User: The target is a DUF2283 domain-containing protein: MSVTVADIEFAQHHYDDRGDVLYLSVDGYDGHAPSPHADATPEGHGIEWDDKWRVIAMTLVNFKWLIERDGELRITWPDGHVTRDEPFRVLAAAA

The starting binder is a nanobody, numbered sequentially along its chain: QVQLQESGGGLVQAGGSLRLSCAASGNIPSFIASGWYRQAPGKEREFVAAINWSGNANYADSVKGRFTISRDNAKNTVYLQMNSLKPEDTAVYYCASNQDQYWGQGTQVTVSS

In silico complex, binder last:
């Protein structure tokens, strides 16, 4: 099932319960190859882009912990825009 | 919904210049990269250029040094300055935004020898 974040569709998602990390990736993402561009948000989340500056993966850290604490997961993008009110609570419950 | 409209295409002789514009209506977050693609008759659509939120650009090898992508966030507009045009640049040029989810209708560029 795909997950949409900030109008970005991710074909794959995987929750790692040992680290409390949600991994999101687009169709065709190769996690073994380095991404052309990567950065961390102020919240500590990872964003990866391809050479056309399209988002290809995200790493959402402290995933269940932040949702339990704050009631939402905030993502501060490089331009300062903050994404919230995403369906993360449903994903956390299913994981 | 986001709508994209290209303009600035036309007929130009080889060695000439054109400036394409892509105006967006609707809310396109600035953190989403925008780009230009082109499609010649009978060929697949190919990447031309992309620009990110900080103004960093990437270009296809075939246009490096001749084309420049730029953006004006106040006008919600992305530009493609095309210099030293060649007949092989003849194509319909499309702008795209939001992970290539939104596309314009295209503008024809024809470069005669």
């Amino acid at each position: 099932m795909s997950v949409t974040v900030a109008d970005i569709e991710f074909a794959q998602h995987h929750y790692d319960d040992r680290g409390d990390v949600l991994y999101l990736s687009v169709d065709g993402y190769d996690g073994h190859a380095p991404s052309p561009h990567a950065d961390a948000t102020p919240e500590g989340h990872g964003i990866e882009w391809d050479d056309k500056w399209r988002v290809i993966a995200m790493t959402l850290v402290n995933f269940k912990w932040l949702i339990e604490r704050d009631g939402e997961l905030r993502i501060t993008w490089p331009d300062g825009h903050v994404t919230r009110d995403e369906p993360f609570r449903v994903l956390a419950a299913a994981a | 919904q986001v709508q994209l409209q290209e303009s600035g295409g036309g007929l130009v002789q080889a060695g000439g210049s054109l400036r394409l514009s892509c105006a967006a209506s609707g809310n396109i977050p600035s953190f989403i990269a925008s780009g230009w693609y082109r499609q010649a008759p009978g060929k697949e659509r190919e990447f031309v250029a992309a620009i990110n939120w900080s103004g960093n650009a990437n270009y296809a090898d075939s246009v490096k040094g001749r084309f420049t992508i730029s953006r004006d966030n106040a006008k919600n507009t992305v530009y493609l300055q095309m210099n030293s045009l060649k007949p092989e640049d003849t194509a319909v040029y499309y702008c795209a935004s939001n992970q290539d989810q939104y596309w314009g209708q295209g503008t024809q560029v024809t470069v005669s020898s």

Advisor: Every structure and binding effect discussed here is a computed prediction, not a measurement.

User: Does swapping the binder's Asn98 to Tyr, Gln99 to Asn and Gln101 to Lys give better affinity than the starting design has?

Advisor: Yes, predicted affinity is better, and this design becomes the template for further swaps. In CDR3, positions 98 and 101 start out only grazing target Asp7. Now Tyr98 rests against it, while Lys101 adds a salt bridge and a hydrogen bond to its backbone. Asn99 keeps glutamine's packing against target Ile8, Arg54 and Val55, and its hydrogen bond to the Val55 backbone. This design alone cannot apportion the credit.

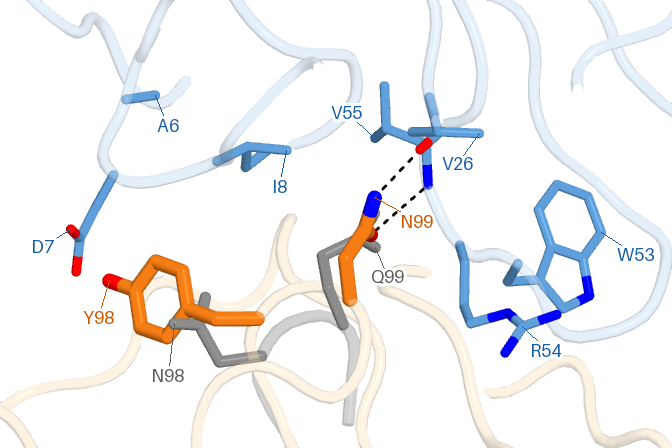
Gln99 to Asn and Asn98 to Tyr near target Asp7, Ile8, Arg54 and Val55, with old side chains gray, new ones orange and target residues blue. Only one of the repeated predictions is pictured each time, with dashes for its possible hydrogen bonds; the description keeps to bonds found in a majority of the models.

User: Is the effect of Tyr98 to Thr positive, negative or null?

Advisor: Strongly positive in the prediction, making this the new template. Tyrosine's packing against target Asp7 gives way to a light touch on target Ile8, so the contacts don't explain the gain. A compact, beta-branched residue may support the loop's shape better.

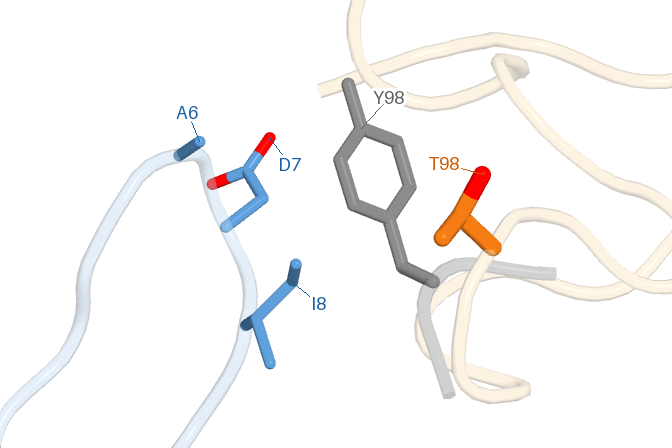
Tyr98 to Thr beside target Ala6, Asp7 and Ile8.

User: What happens to affinity with Pro29 to Gly, Asn52 to Leu, Asp100 to Asn and Tyr102 to Arg?

Advisor: Predicted affinity falls sharply, and the template stays. In the template, binder Pro29 lies against target His81, Asn52 against target Trp53, Asp100 pairs with target Arg54, and Tyr102 hydrogen-bonds to target Asp7. The variant cannot be placed reliably, so its contacts are unknown. Losing the charge at 100 is one plausible cost.

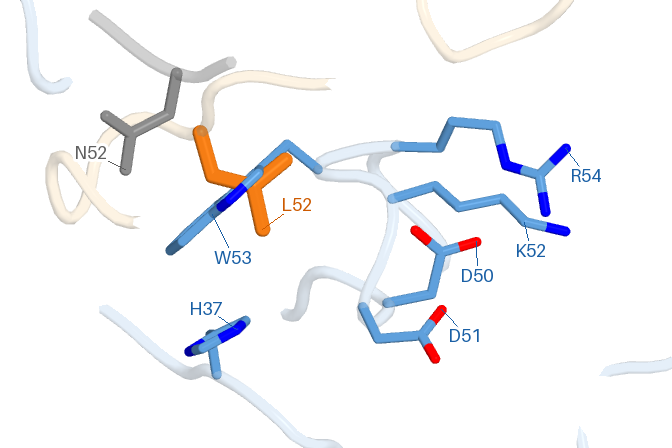
Asn52 to Leu, overlaid on the template's pose, near target Asp51, Lys52 and Trp53.

User: Say we introduce Ile32 to Asn, Asn99 to Met and Lys101 to Thr. Gain, loss or no real change?

Advisor: A large predicted loss, so none is kept. Binder position 32 trades packing against target Trp77 and Asp79 for a hydrogen bond to the target's Val55 backbone. Met99 reaches target Val26 but loses asparagine's bond to Val55, and Thr101 bonds to the backbone of target Asp7, which the template's lysine only brushes. New hydrogen bonds, here and elsewhere, apparently fail to repay what is lost.

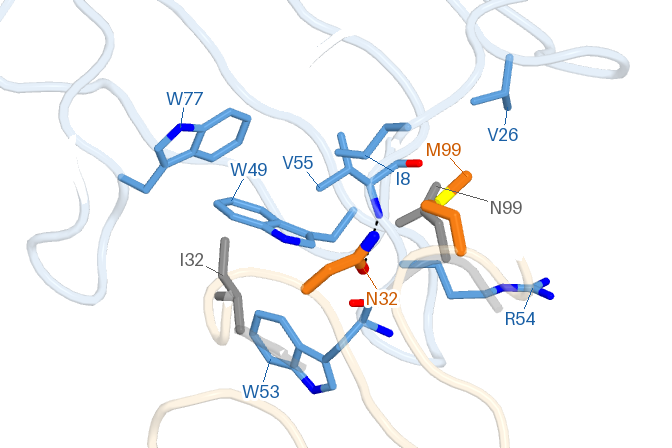
Asn99 to Met and Ile32 to Asn among target Ile8, Val26, Val55 and Trp77.

User: Does Ala33 to Gly give better affinity than the template has?

Advisor: No, predicted affinity is poorer, and alanine stays. It packs against target Trp53, whereas glycine makes a backbone-to-backbone hydrogen bond with that residue. The methyl group's contact may be worth more, and glycine may also loosen CDR1.

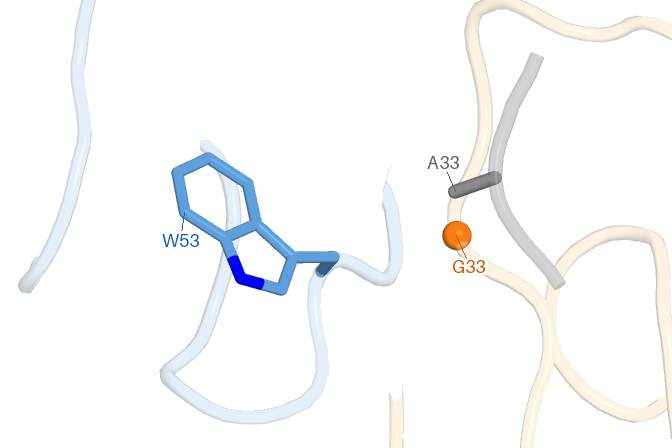
Ala33 to Gly beside target Trp53.

User: Is the combined effect of Ala33 to Pro, Asn52 to Gly, Asn58 to Asp and Asn99 to Ile positive, negative or null?

Advisor: Strongly negative, as modelled, so the template stands. No dependable binding arrangement emerges, leaving only inference. The swaps alter binder Ala33 and Asn52 where they meet target Trp53, put a negative charge where Asn58 bonds to the backbone of target Asp51, and remove the amide beside target Val55.

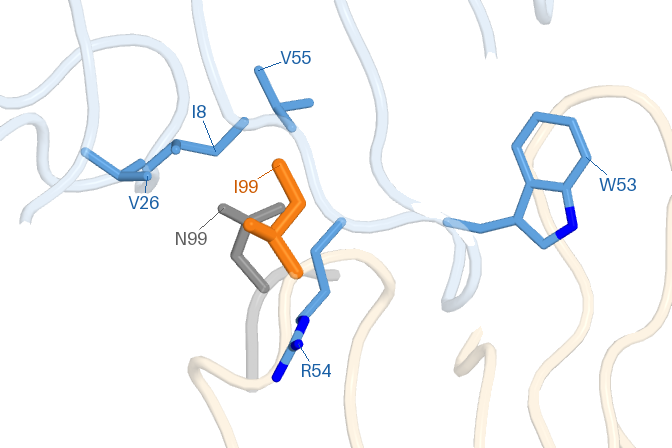
Asn99 to Ile, overlaid on the template's pose, near target Ile8, Arg54 and Val55.

User: How does affinity respond to Ser30 to Met, Trp53 to Met, Asn56 to Thr and Lys101 to Asn in the binder?

Advisor: It is predicted to fall steeply, and the swaps are dropped. Met30 loses serine's hydrogen bond to target Asp7. The binder's Trp53 nestles against the target's Trp49, Trp53 and Pro78, but methionine leaves both tryptophans for target Trp77, Pro78 and Asp79. Thr56 preserves the contacts with target Trp53, and Asn101 bonds to the target's Asp7 backbone. That makes positions 30 and 53 the likelier culprits, though neither is isolated.

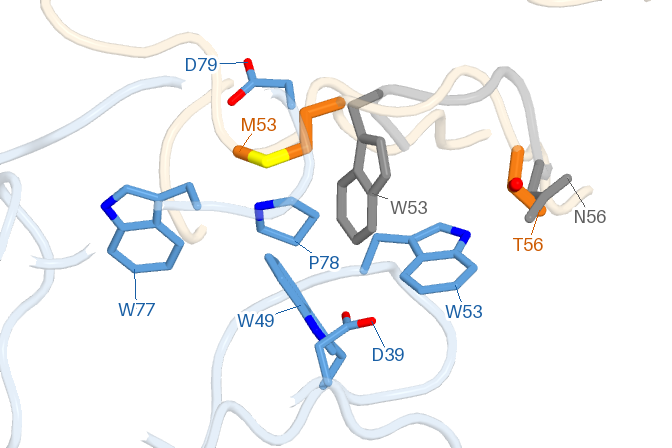
Binder Trp53 to Met and Asn56 to Thr near target Trp49, Trp53, Trp77 and Pro78.

User: Suppose the binder gets Ala33 to Ile, Trp53 to Gln, Asn99 to Ser and Asp100 to Gly. Gain, loss or no real change?

Advisor: A heavy computed loss, leaving the template unchanged. The modelled complex is too uncertain to read. Removing the aromatic ring beside target Trp49 and the acid facing target Arg54 could both hurt, as could crowding target Trp53 or shortening the reach to target Val55.

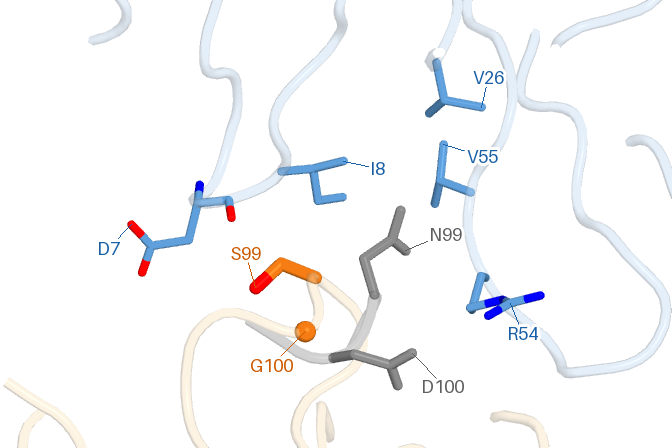
Asn99 to Ser and Asp100 to Gly, overlaid on the template's pose, near target Ile8, Arg54 and Val55.

User: Do Ser30 to Ile, Thr98 to Ser, Asp100 to Tyr and Lys101 to Asp improve on the template's affinity?

Advisor: No, expected affinity is far poorer, and nothing carries forward. There is no trustworthy pose. Chemically, the swaps remove the hydroxyl bonded to target Asp7 and the charge paired with target Arg54, while binder Asp101 might repel that same Asp7.

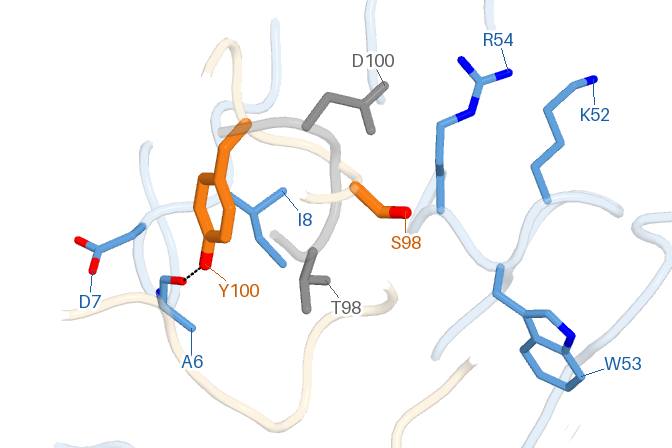
Asp100 to Tyr and Thr98 to Ser near target Asp7, Ile8 and Arg54.

User: Are binder swaps Pro29 to Tyr, Trp53 to Tyr, Asp100 to Met and Tyr102 to Arg together positive, negative or null?

Advisor: Very negative by prediction, so the template holds. Where this variant sits is unresolved. Methionine cannot keep the salt bridge to target Arg54, and the other swaps may disturb packing against the target's His81, tryptophans and Asp7. Whether tyrosine alone would serve at binder position 53 remains open.

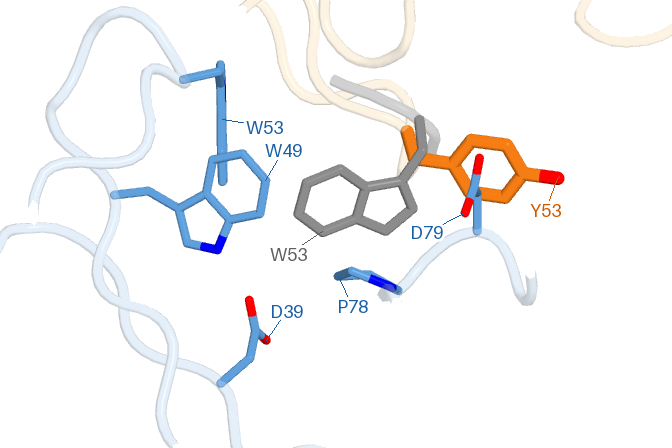
Binder Trp53 to Tyr, overlaid on the template's pose, near target Trp49, Trp53 and Pro78.

User: What happens to affinity with Thr98 to Ser alone?

Advisor: Modelled affinity falls, so threonine stays. Serine lacks its methyl group and loses the faint contact with target Ile8. Since tyrosine also fares worse, this position seems to suit a small, branched side chain.

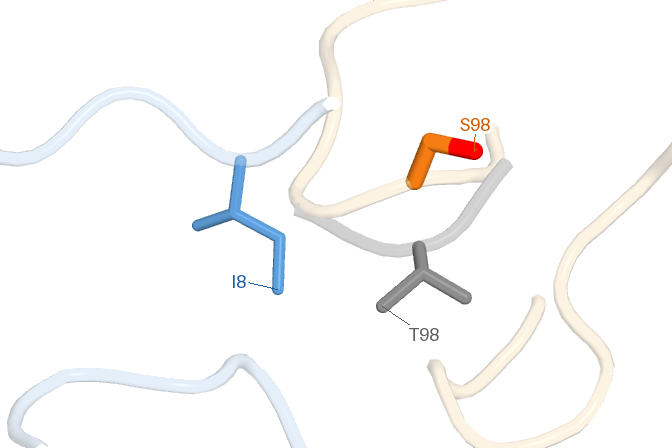
Thr98 to Ser beside target Ile8.

User: Say we swap Asn52 to Tyr. Gain, loss or no real change?

Advisor: A large predicted loss, and asparagine remains. Tyrosine keeps the contact with target Trp53 and adds target Trp49, so the contacts alone don't account for it. Perhaps the ring crowds the site where the binder's own Trp53 sits.

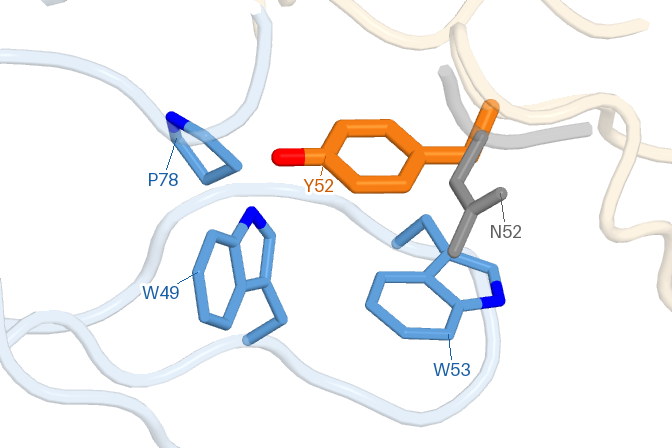
Asn52 to Tyr near target Trp49, Trp53 and Pro78.

User: Does a design with Pro29 to Ser, Ser34 to Val, Ala57 to Pro and Asn58 to Ser bind better than the template?

Advisor: Yes, it is predicted to bind better and becomes the template. The contacts hardly say why. Ser29 touches target His81 more lightly than proline does, position 34 still has no lasting target contact, Pro57 skims target Trp53 as alanine does, and Ser58 retains the bond to the target's Asp51 backbone. Valine and proline might steady the binder's backbone, but no single swap can be credited.

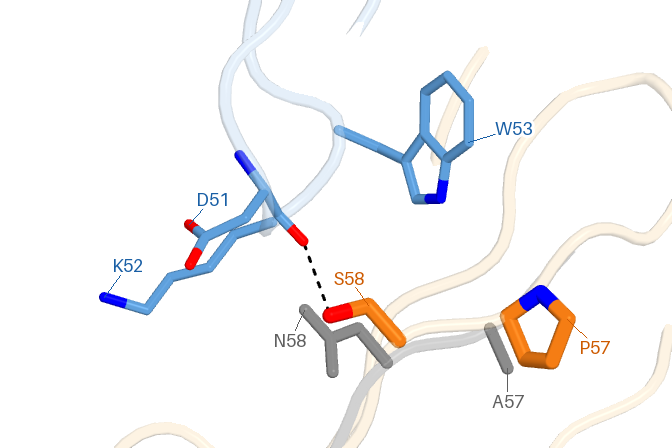
Asn58 to Ser and Ala57 to Pro beside target Asp51, Lys52 and Trp53.

User: Is the effect of Asp100 to Glu positive, negative or null?

Advisor: Essentially null in the prediction, so the template keeps aspartate. Glutamate preserves the salt bridge to target Arg54 and also packs against it, while binder Ile32 picks up target Trp49. Charge seems to matter more here than length.

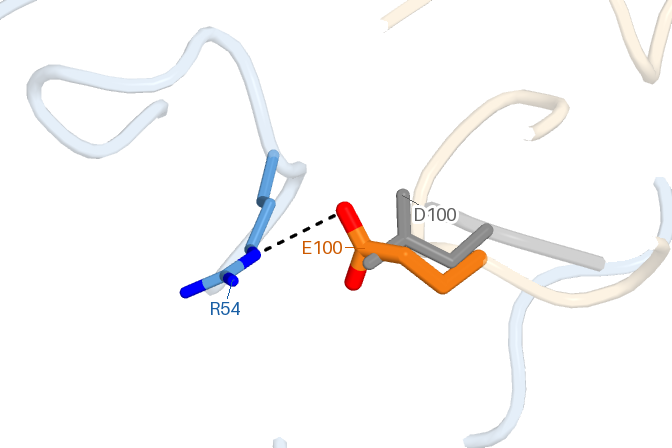
Asp100 to Glu beside target Arg54.

User: What happens to affinity on swapping Asn99 to Gln, the starting residue?

Advisor: Computed affinity falls, and Asn99 stays. Both amides contact target Ile8, Arg54 and Val55 and bond to the Val55 backbone, and binder Lys101 even gains a salt bridge to target Asp7. The contacts leave the loss unexplained, but the shorter amide may fit with less strain, which suggests it also helps in the first design.

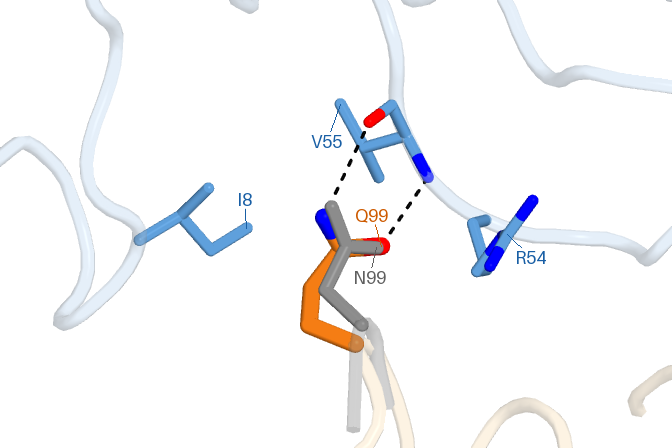
Asn99 to Gln among target Ile8, Arg54 and Val55.

User: Suppose we make Ile32 to Leu, Ala50 to Gly, Asp100 to Leu and Tyr102 to Gln. Gain, loss or no real change?

Advisor: A large expected loss, so the template is retained. Leu100 touches target Arg54 without a salt bridge, and binder positions 102 and 30 lose their hydrogen bonds to target Asp7, although Asn99 gains one to its backbone. Leu32 shifts from target Trp77 toward Trp49 and Pro78, and Gly50 loses a slight touch on target Lys52. The missing polar contacts are plausible causes.

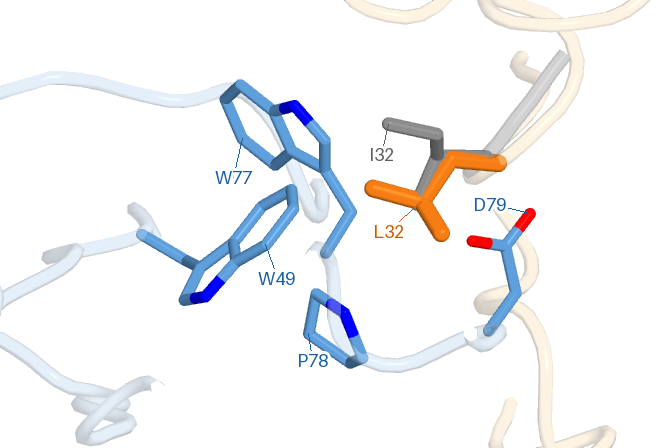
Ile32 to Leu among target Trp49, Trp77, Pro78 and Asp79.

User: Which design is best overall?

Advisor: The current template, predicted to bind far better than the start, with a confidently modelled interface. It carries Pro29 to Ser, Ser34 to Val, Ala57 to Pro, Asn58 to Ser, Asn98 to Thr, Gln99 to Asn and Gln101 to Lys.

Its sequence is: QVQLQESGGGLVQAGGSLRLSCAASGNISSFIAVGWYRQAPGKEREFVAAINWSGNPSYADSVKGRFTISRDNAKNTVYLQMNSLKPEDTAVYYCASTNDKYWGQGTQVTVSS

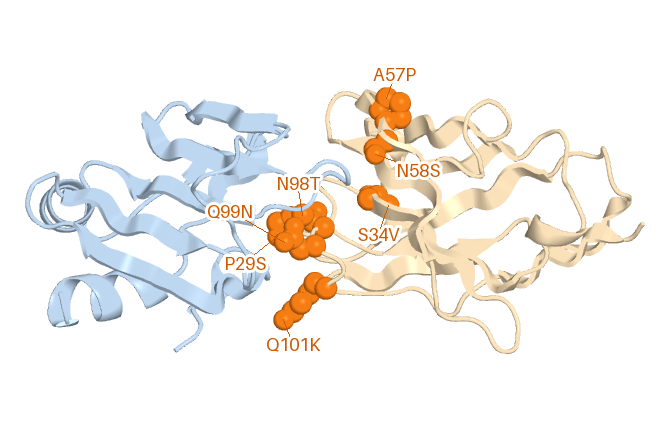
The final complex, with the target pale blue, the binder pale orange and side chains that differ from the start as orange spheres.

User: What does this target want from a binder?

Advisor: The predictions favor close packing around the target's tryptophans. Binder Trp53 lies against target Trp49, Trp53 and Pro78, binder Ile32 meets target Trp77, and the compact Ala33, Asn52 and Asn56 flank target Trp53.

They also favor well-placed polar partners: an acid at 100 for target Arg54, a short amide at 99 for the target's Val55 backbone, a hydrogen-bond donor at 58 for its Asp51 backbone, and Ser30 and Tyr102 for its Asp7. Threonine is preferred at 98 despite little contact. Single swaps support the choices at binder positions 33, 52, 98, 99 and 100, while the rest rely on contacts and combined swaps.

The predictions disfavor glycine at 33, tyrosine at 52, tyrosine or serine at 98 and glutamine at 99. Every design lacking the acid at 100 also fares far worse, though each carries other swaps. Extra contacts alone are a poor guide to better predicted binding.